Q: The target is an ABM domain-containing protein from Saccharomonospora viridis: MEIRAIAEMRIKPGVEIATVVECARQISSRAEEQDSATIAHNYYVDANRRLLVAHEHYEDSEAMIAHLNNMDPDVTQTLMSSVEVLSMRIFGKVSDELREMLTDFGSPSSSISSVGFTRR

The starting binder is a nanobody: EVQLQASGGGLVQAGGSLRLSCAASGSSFFIISMAWYRQSPGKERELVAKSRLVGTEYADSVKGRFTISNDAAKNTVDLQMNSLKPEDTAVYYCNAKLFVSTRGGVRLEDVWGQGTQVTVSS

Here is the predicted structure of the unmutated complex.
């Protein structure tokens, strides 16, 4: 089952938004190059509200685990020290291994079933 | 390699306060949680407080008296302990879960600091 994740983050006062955007660009670019089972990894910025939103899409739980184990720790630490995480939500059937890994990120909710469709 | 260094323990009278601090050092890591555990003689180690990327968690026995806070820029987590009681006497350990760069790639690791003694006298 595919996994989707949405993380909402507030950019801390005094942090240059360009710094945060560059970290996000590096994470997304590395995932595009190296994480072939990551379907999408996008960041959206609202500069006026100082919001950064990540939209992530993985083929399955193994794909998300592989992405997490391949992120550059220095770039990721710079990003995460520059923001406050407001929420993190996971959609899809999360494997036991992925759930254990995500426990220390916070208390993410997960949803197994859906109603709806995706037009290509 | 990542190391955790804890400090701030000691002897204090009941009703007093102490502040513990834990700093992570090393190269190329990303911390996803930091926590304080404690262990009294003859008892199992128990969680006291945990700070995750989203949210905090406290043991029921310390809620309202202890406050965990982190400073991601300094890679530190502090535990402010107020209204201390003799039953808070224990060795306190800091813990971090983090991704770290190794020669074989990035790995999720669980790192522990050395304990610091807190003694609360009546």
């Amino acid at each position: 089952m595919e996994i989707r994740a949405i993380a909402e983050m507030r950019i801390k006062p005094g942090v240059e938004i360009a710094t945060v955007v560059e970290c996000a660009r590096q994470i997304s670019s590395r995932a595009e190059e190296q994480d072939s089972a990551t379907i999408a990894h996008n960041y959206y910025v609202d500069a006026n509200r100082r919001l950064l939103v990540a939209h992530e899409h993985y083929e399955d739980s193994e794909a998300m685990i592989a992405h997490l184990n391949n992120m550059d720790p220095d770039v990721t630490q710079t990003l995460m020290s520059s923001v406050e995480v407001l929420s993190m939500r996971i959609f899809g059937k999360v494997s036991d291994e992925l759930r254990e890994m995500l426990t220390d990120f916070g208390s993410p909710s997960s949803s197994i079933s859906s109603v709806g469709f995706t037009r290509r | 390699e990542v190391q955790l260094q804890a400090s701030g323990g000691g002897l204090v009278q009941a009703g007093g306060s102490l502040r513990l601090s834990c700093a992570a050092s090393g190269s190329s890591f990303f911390i996803i949680s930091m926590a304080w555990y404690r262990q009294s003689p003859g008892k199992e180690r128990e969680l006291v407080a945990k700070s995750r990327l989203v949210g905090t968690e406290y043991a029921d026995s310390v809620k309202g008296r202890f406050t965990i806070s982190n400073d991601a820029a300094k890679n530190t987590v502090d535990l402010q302990m107020n209204s201390l009681k003799p039953e808070d006497t224990a060795v306190y350990y800091c813990n971090a879960k983090l991704f770290v760069s190794t020669r074989g790639g990035v790995r999720l690791e669980d790192v522990w600091g050395q304990g610091t003694q807190v003694t609360v006298s009546s």

Where do they meet?

A: Mostly on the target's helical residues L68 to S81 and M101 to F105, with V85 and M88 on neighboring strands. In the binder, numbered sequentially rather than by an antibody scheme, CDR1 reaches target P73 to M80, CDR2 lies along T103 to G106, and CDR3 meets L68, N69, P73, D104 and F105. Every structure and binding effect here is computed, not measured.

Q: What does S28Y/I31Y do in CDR1?

A: Predicted affinity is much lower. In the parent, the best design so far, S28 hydrogen-bonds to target D74 and the backbone of I31 to target Q77. The variant has no reliable pose. Two bulky rings may crowd the loop, but their effects cannot be separated.

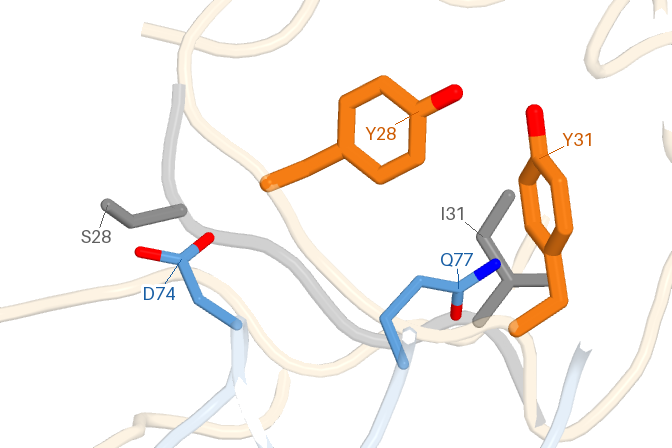
S28Y/I31Y is overlaid on the parent's pose near target D74 and Q77, with old side chains gray, new ones orange and target residues blue. Throughout, dashed lines are the polar contacts of just the one model drawn; the description keeps to bonds found in a majority of the models.

Q: And F30S/R52L, across CDR1 and CDR2?

A: It scores far below the parent and cannot be placed with confidence. Binder F30 normally covers target P73, T76, Q77 and M80, while R52 lies along target D104 to G106 and hydrogen-bonds to the T103 backbone. Serine offers little nonpolar surface, and leucine cannot make that bond.

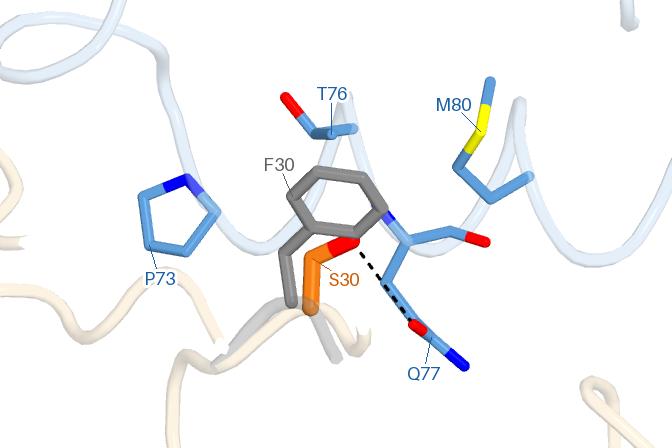
F30S is shown with target P73, T76, Q77 and M80.

Q: What about F30G alone?

A: Predicted affinity is again far lower, with no dependable pose. Glycine removes the ring that covers the target's P73 to M80 patch and makes the loop more flexible. Since this replacement suffices, the ring is probably an anchor.

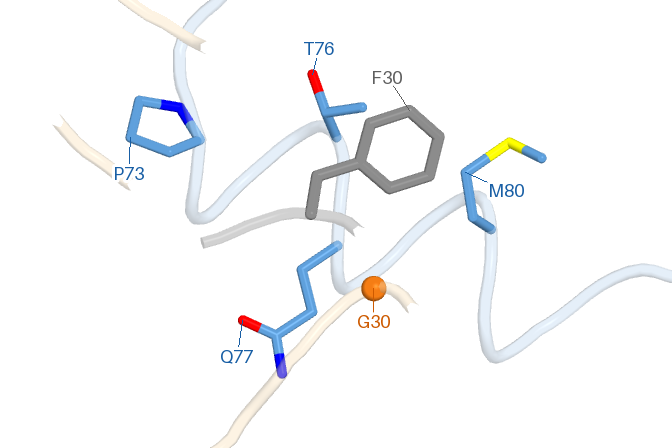
F30G is shown beside target P73, T76, Q77 and M80.

Q: How does S101A fare in CDR3?

A: It scores above the parent and takes its place. Both side chains only graze target P73, while binder F30 trades target M80 for M71. Dropping a hydroxyl beside a nonpolar proline might help, but the contacts offer no clear explanation.

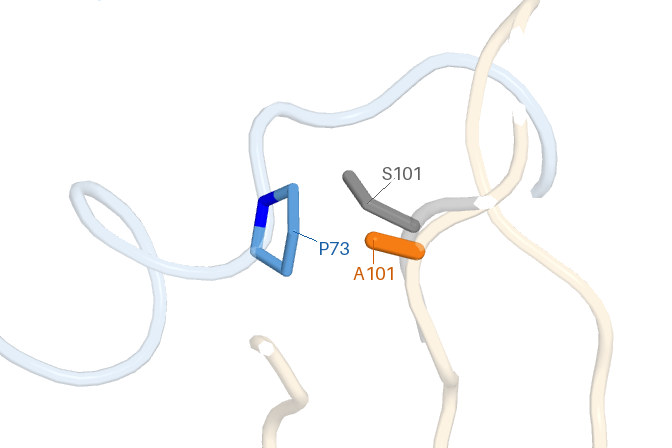
S101A is shown next to target P73.

Q: What follows from F29Y/S33M/G105Y, in CDR1 and CDR3?

A: Much lower predicted affinity. Binder Y29 rests on target Q77, which F29 only brushed, but M33 loosens the contact S33 had with target D104. Binder Y105 finds no lasting partner, where glycine skimmed target N69 and N70.

Elsewhere, binder K50 loses a salt bridge to target D104, and framework A72 leaves target Q77 and S81. Although binder V54 gains target M88, the added bulk seems to disturb more than it supplies.

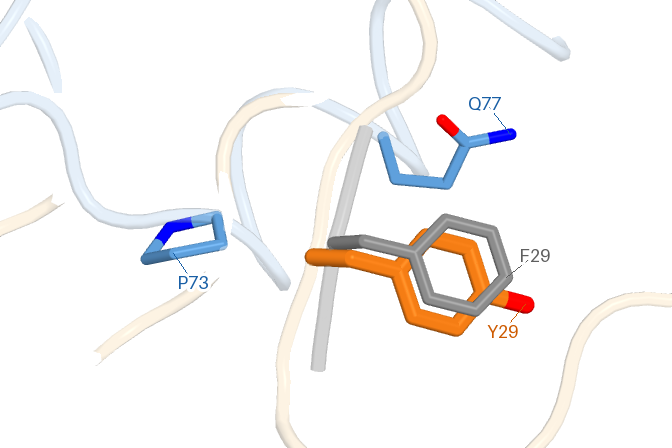
F29Y is shown with target P73 and Q77.

Q: And F29S/F30G/S33D, all in CDR1?

A: This scores far below the parent, with an uncertain pose. F30G could account for that, as it did alone. The variant also removes the lightly contacting F29 ring and puts a negative charge where S33 meets target D104, which could cause repulsion.

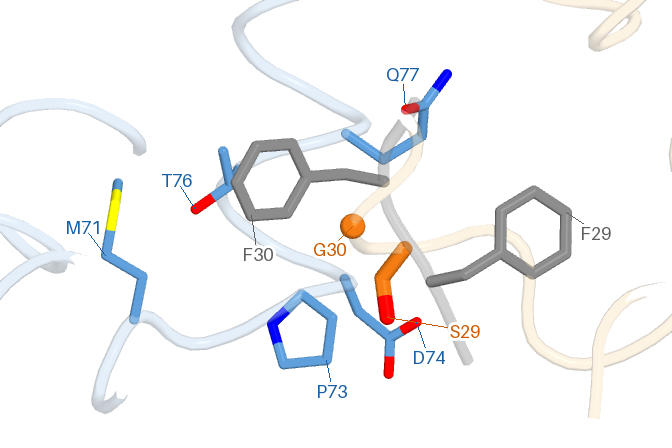
F29S and F30G are overlaid on the parent's pose near target M71, P73, D74, T76 and Q77.

Q: What happens with F29S/L108I, in CDR1 and CDR3?

A: Predicted affinity is sharply lower, and no convincing pose emerges. Binder F29 only skims target P73 and Q77, and L108 leans on target M101. The ring might support CDR1's shape, or isoleucine's branching might fit poorly; the pair leaves this open.

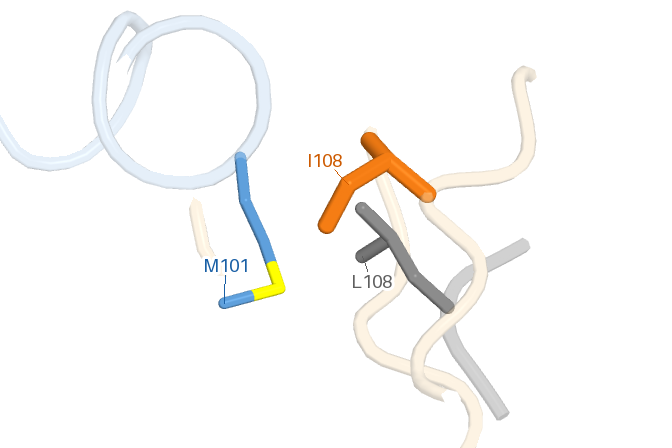
L108I is shown beside target M101.

Q: What about S28G in CDR1?

A: It scores well below the parent, a large drop. Serine touches target P73 and hydrogen-bonds to D74. Glycine still bonds to D74 through its backbone but loses P73, suggesting that the small polar side chain helps seat the loop.

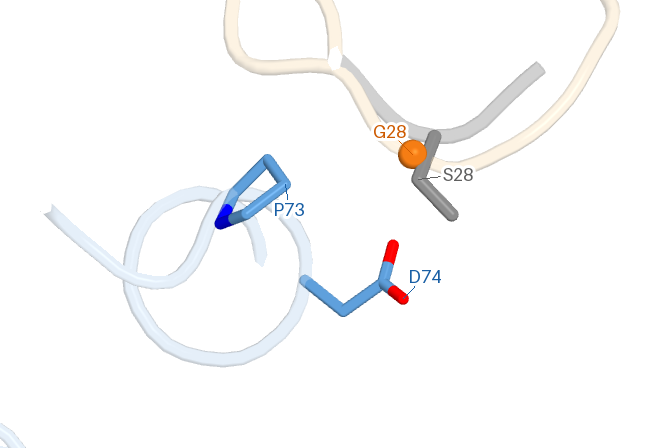
S28G is shown with target P73 and D74.

Q: And S28Y/F30Y/L108E?

A: Predicted affinity is far lower, with no trustworthy pose. The variant enlarges the binder's serine at target D74, adds a hydroxyl to the ring over target M71 to Q77, and sets a charge where leucine met target M101. Any of these could be costly.

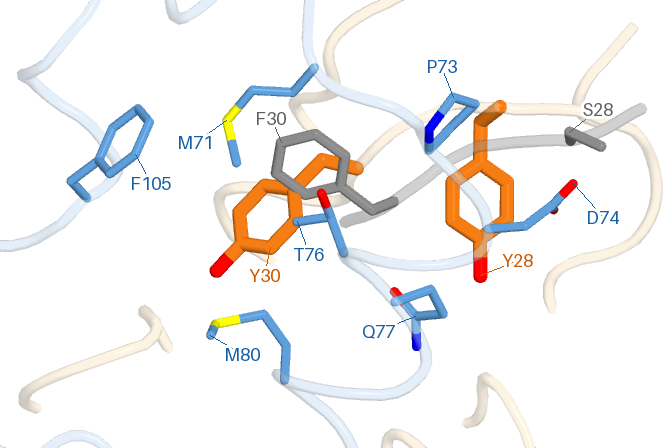
S28Y and F30Y are overlaid on the parent's pose near target M71, P73, D74, T76, Q77, M80 and F105.

Q: How does R52M/V106A/L108Y fare, across CDR2 and CDR3?

A: Predicted affinity is higher, and all three replacements carry forward. Binder M52 gives up arginine's hydrogen bond to target T103 but still lies along D104 to G106. Binder A106 keeps its backbone bond to target N69, with less reach toward P73.

Binder Y108 retains leucine's contact with target M101 and adds packing and a hydrogen bond to D104. A ring tipped with a hydroxyl plausibly suits that mixed nonpolar and acidic surface, though the gain belongs to the set.

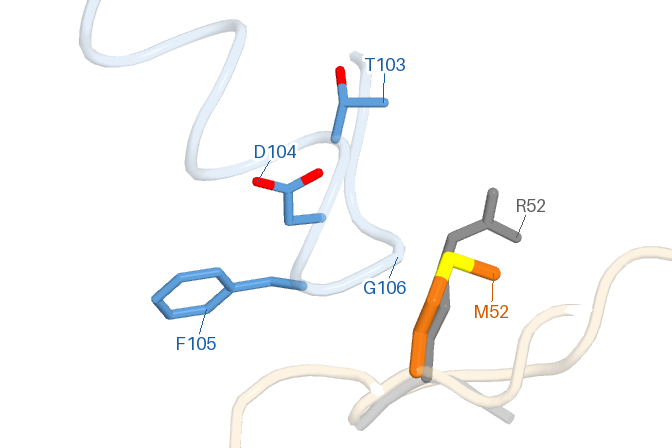
R52M is shown along target T103, D104, F105 and G106.

Q: What does I32P/T102I do, in CDR1 and CDR3?

A: It scores above the parent and becomes the new one. Binder P32 keeps isoleucine's contact with target F105 but not D104, and binder position 102 has no persistent contact either way. Binder F99 and Y108 both gain target F105, while F99 loses target N69 and I31 loses its bond to target Q77. Closer packing around F105 may be the benefit.

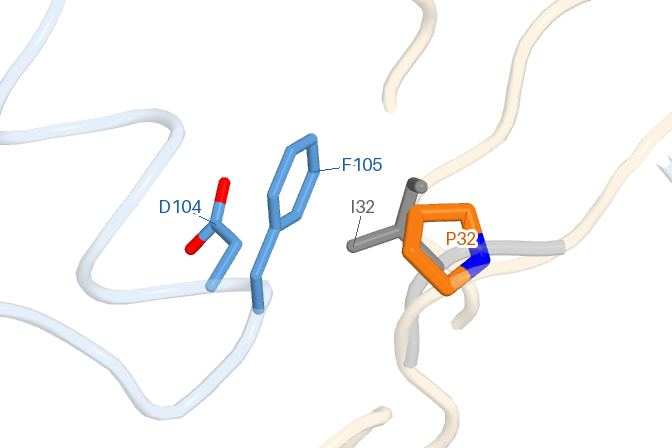
I32P is shown with target D104 and F105.

Q: And M52R/A106T/Y108L?

A: Predicted affinity is much lower. Binder R52 recovers its bond to target T103, T106 adds bonds to the backbone of target L68 and N69, and K50 regains its salt bridge to target D104. Yet L108 holds none of tyrosine's contacts with target M101, D104 and F105. That loss may outweigh the extra polar bonds, although three positions change together.

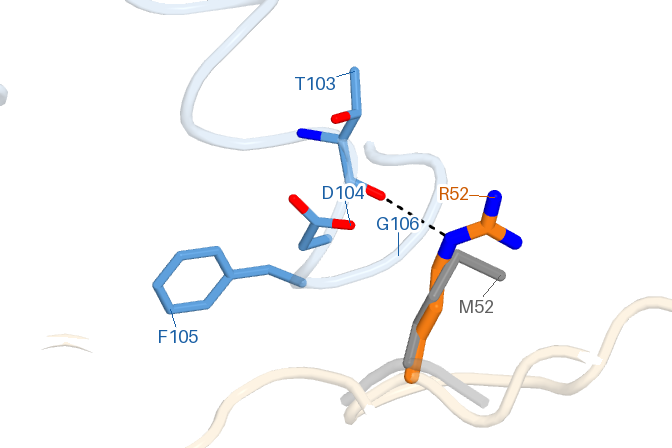
M52R is shown beside target T103, D104, F105 and G106.

Q: What about Y108W by itself?

A: It scores below the parent. Tryptophan keeps target M101 and F105, reaches M71, and hydrogen-bonds to N69 and the L68 backbone, but abandons D104. Binder M52, V54 and F99 each lose a contact, while F30 and I31 gain some. Tyrosine's size and its bond to target D104 appear to fit better.

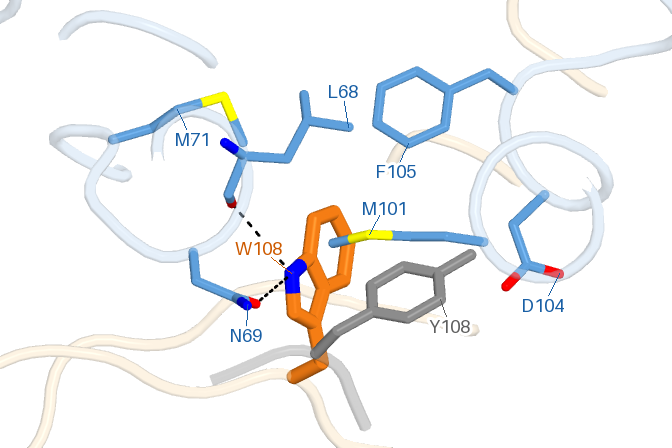
Y108W is shown among target L68, N69, M71, M101, D104 and F105.

Q: How does P32V compare in CDR1?

A: Predicted affinity is about the same, so proline stays. Valine touches target D104 as well as F105, and binder I31 and F99 regain target Q77 and N69 respectively, while Y108 loses target F105. Proline's rigidity thus seems dispensable; either compact nonpolar residue serves.

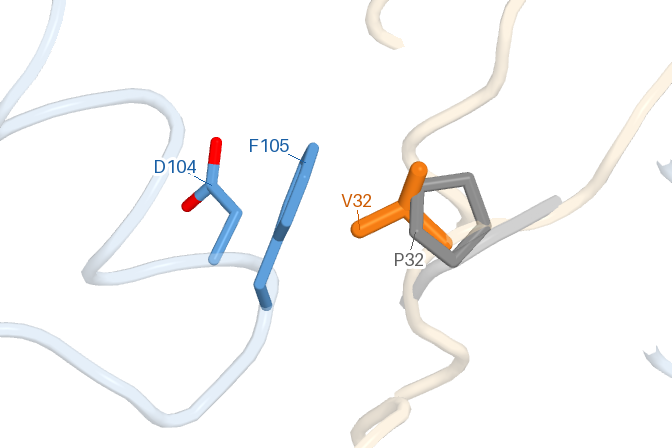
P32V is shown next to target D104 and F105.

Q: And V54Y/K97Y/V100Y, in CDR2 and CDR3?

A: It scores far below the parent and has no well-defined pose. Binder V54 normally fits against target V85 and G106 and forms a backbone bond with F105. Binder K97 meets target D104, and V100 grazes target P73. Three large rings may cause crowding, and the positive charge beside D104 is gone too.

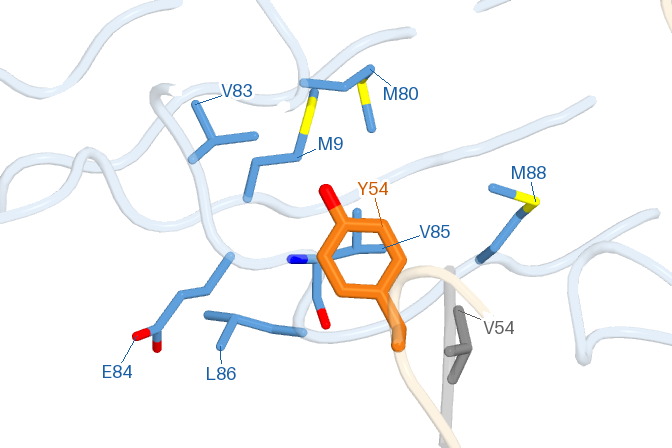
V54Y is overlaid on the parent's pose near target M9, M80, V83 to L86 and M88.

Q: What does K97T/G104Y do in CDR3?

A: Predicted affinity is far lower. Binder T97 still touches target D104, but without lysine's complementary charge. Binder Y104 makes no stable contact, where glycine brushed target R30 and N70, and binder A106 slips off target P73. Losing either the charge or glycine's flexibility could be responsible.

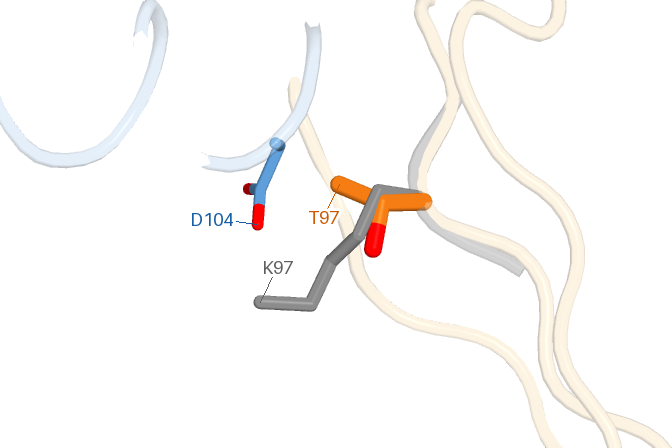
K97T is shown with target D104.

Q: What about M52S/L53P in CDR2?

A: It scores far below the parent, leaving the pose unresolved. Serine is probably too short to follow methionine along target D104 to G106. Binder L53 both packs against target F105 and bonds to its backbone, and proline, lacking an amide hydrogen, may disrupt that pairing.

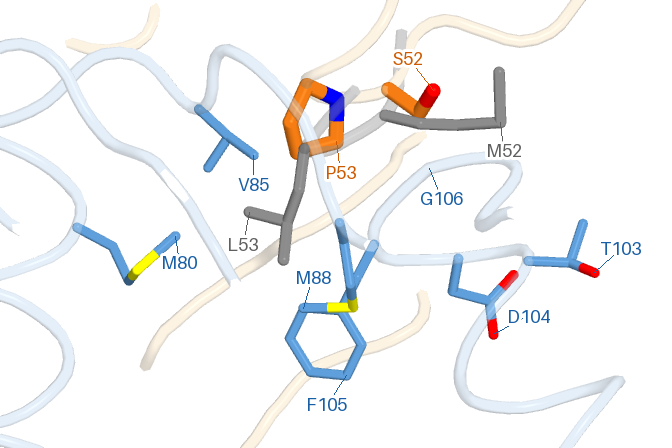
M52S/L53P is shown near target M80, V85, M88 and T103 to G106.

Q: And V100L in CDR3?

A: It scores level with the parent, so valine stays. Both residues make only glancing contact with target P73, which likely leaves the extra carbon little to do.

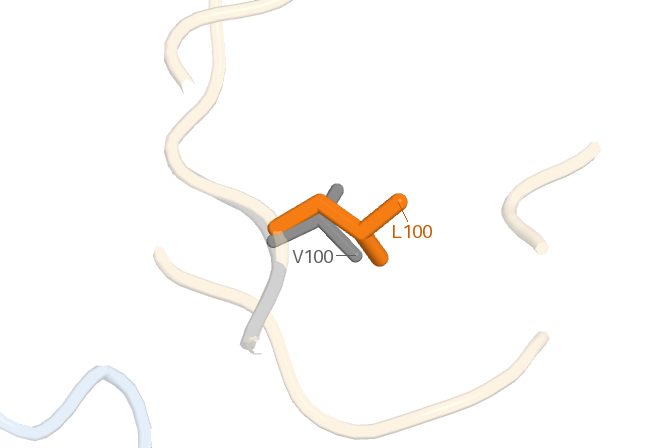
V100L is shown, with no target residue close enough to be drawn.

Q: Which design comes out best overall?

A: The one carrying I32P/R52M/S101A/T102I/V106A/L108Y, with a confidently modelled interface and much higher predicted affinity than the start: EVQLQASGGGLVQAGGSLRLSCAASGSSFFIPSMAWYRQSPGKERELVAKSMLVGTEYADSVKGRFTISNDAAKNTVDLQMNSLKPEDTAVYYCNAKLFVAIRGGARYEDVWGQGTQVTVSS

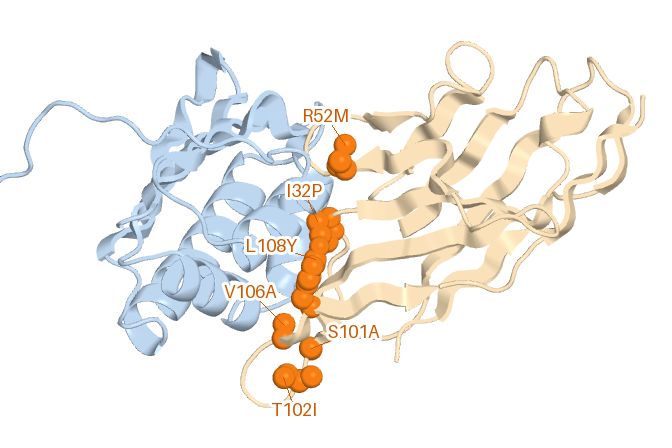
The final complex shows the target in pale blue, the binder in pale orange and side chains that differ from the start as orange spheres.

Q: So what does this target want from a binder?

A: The predictions favor a grip on two patches. On the target's P73 to M80 helix, they favor phenylalanine at binder 30, serine at 28 bonding to target D74, and alanine at 101 beside target P73. Framework A72 and N75 add hydrogen bonds to target Q77.

Around target M101, D104 and F105, they favor tyrosine at binder 108, which supplies both packing and a hydrogen bond, and proline or valine at 32. The best design also has methionine at 52, backbone pairing from L53 and V54, K97 beside target D104, F99 against target F105, and A106 bonded to the target N69 backbone, though none of these is tested alone.

The predictions disfavor glycine at binder 28 or 30 and, less severely, tryptophan at 108. Combinations that add tyrosines at 28, 54, 104 or 105, remove F29, or put proline at 53 also score far lower. Extra contacts alone are no guide: the predictions seem to reward those that preserve the fit around target D104 and F105.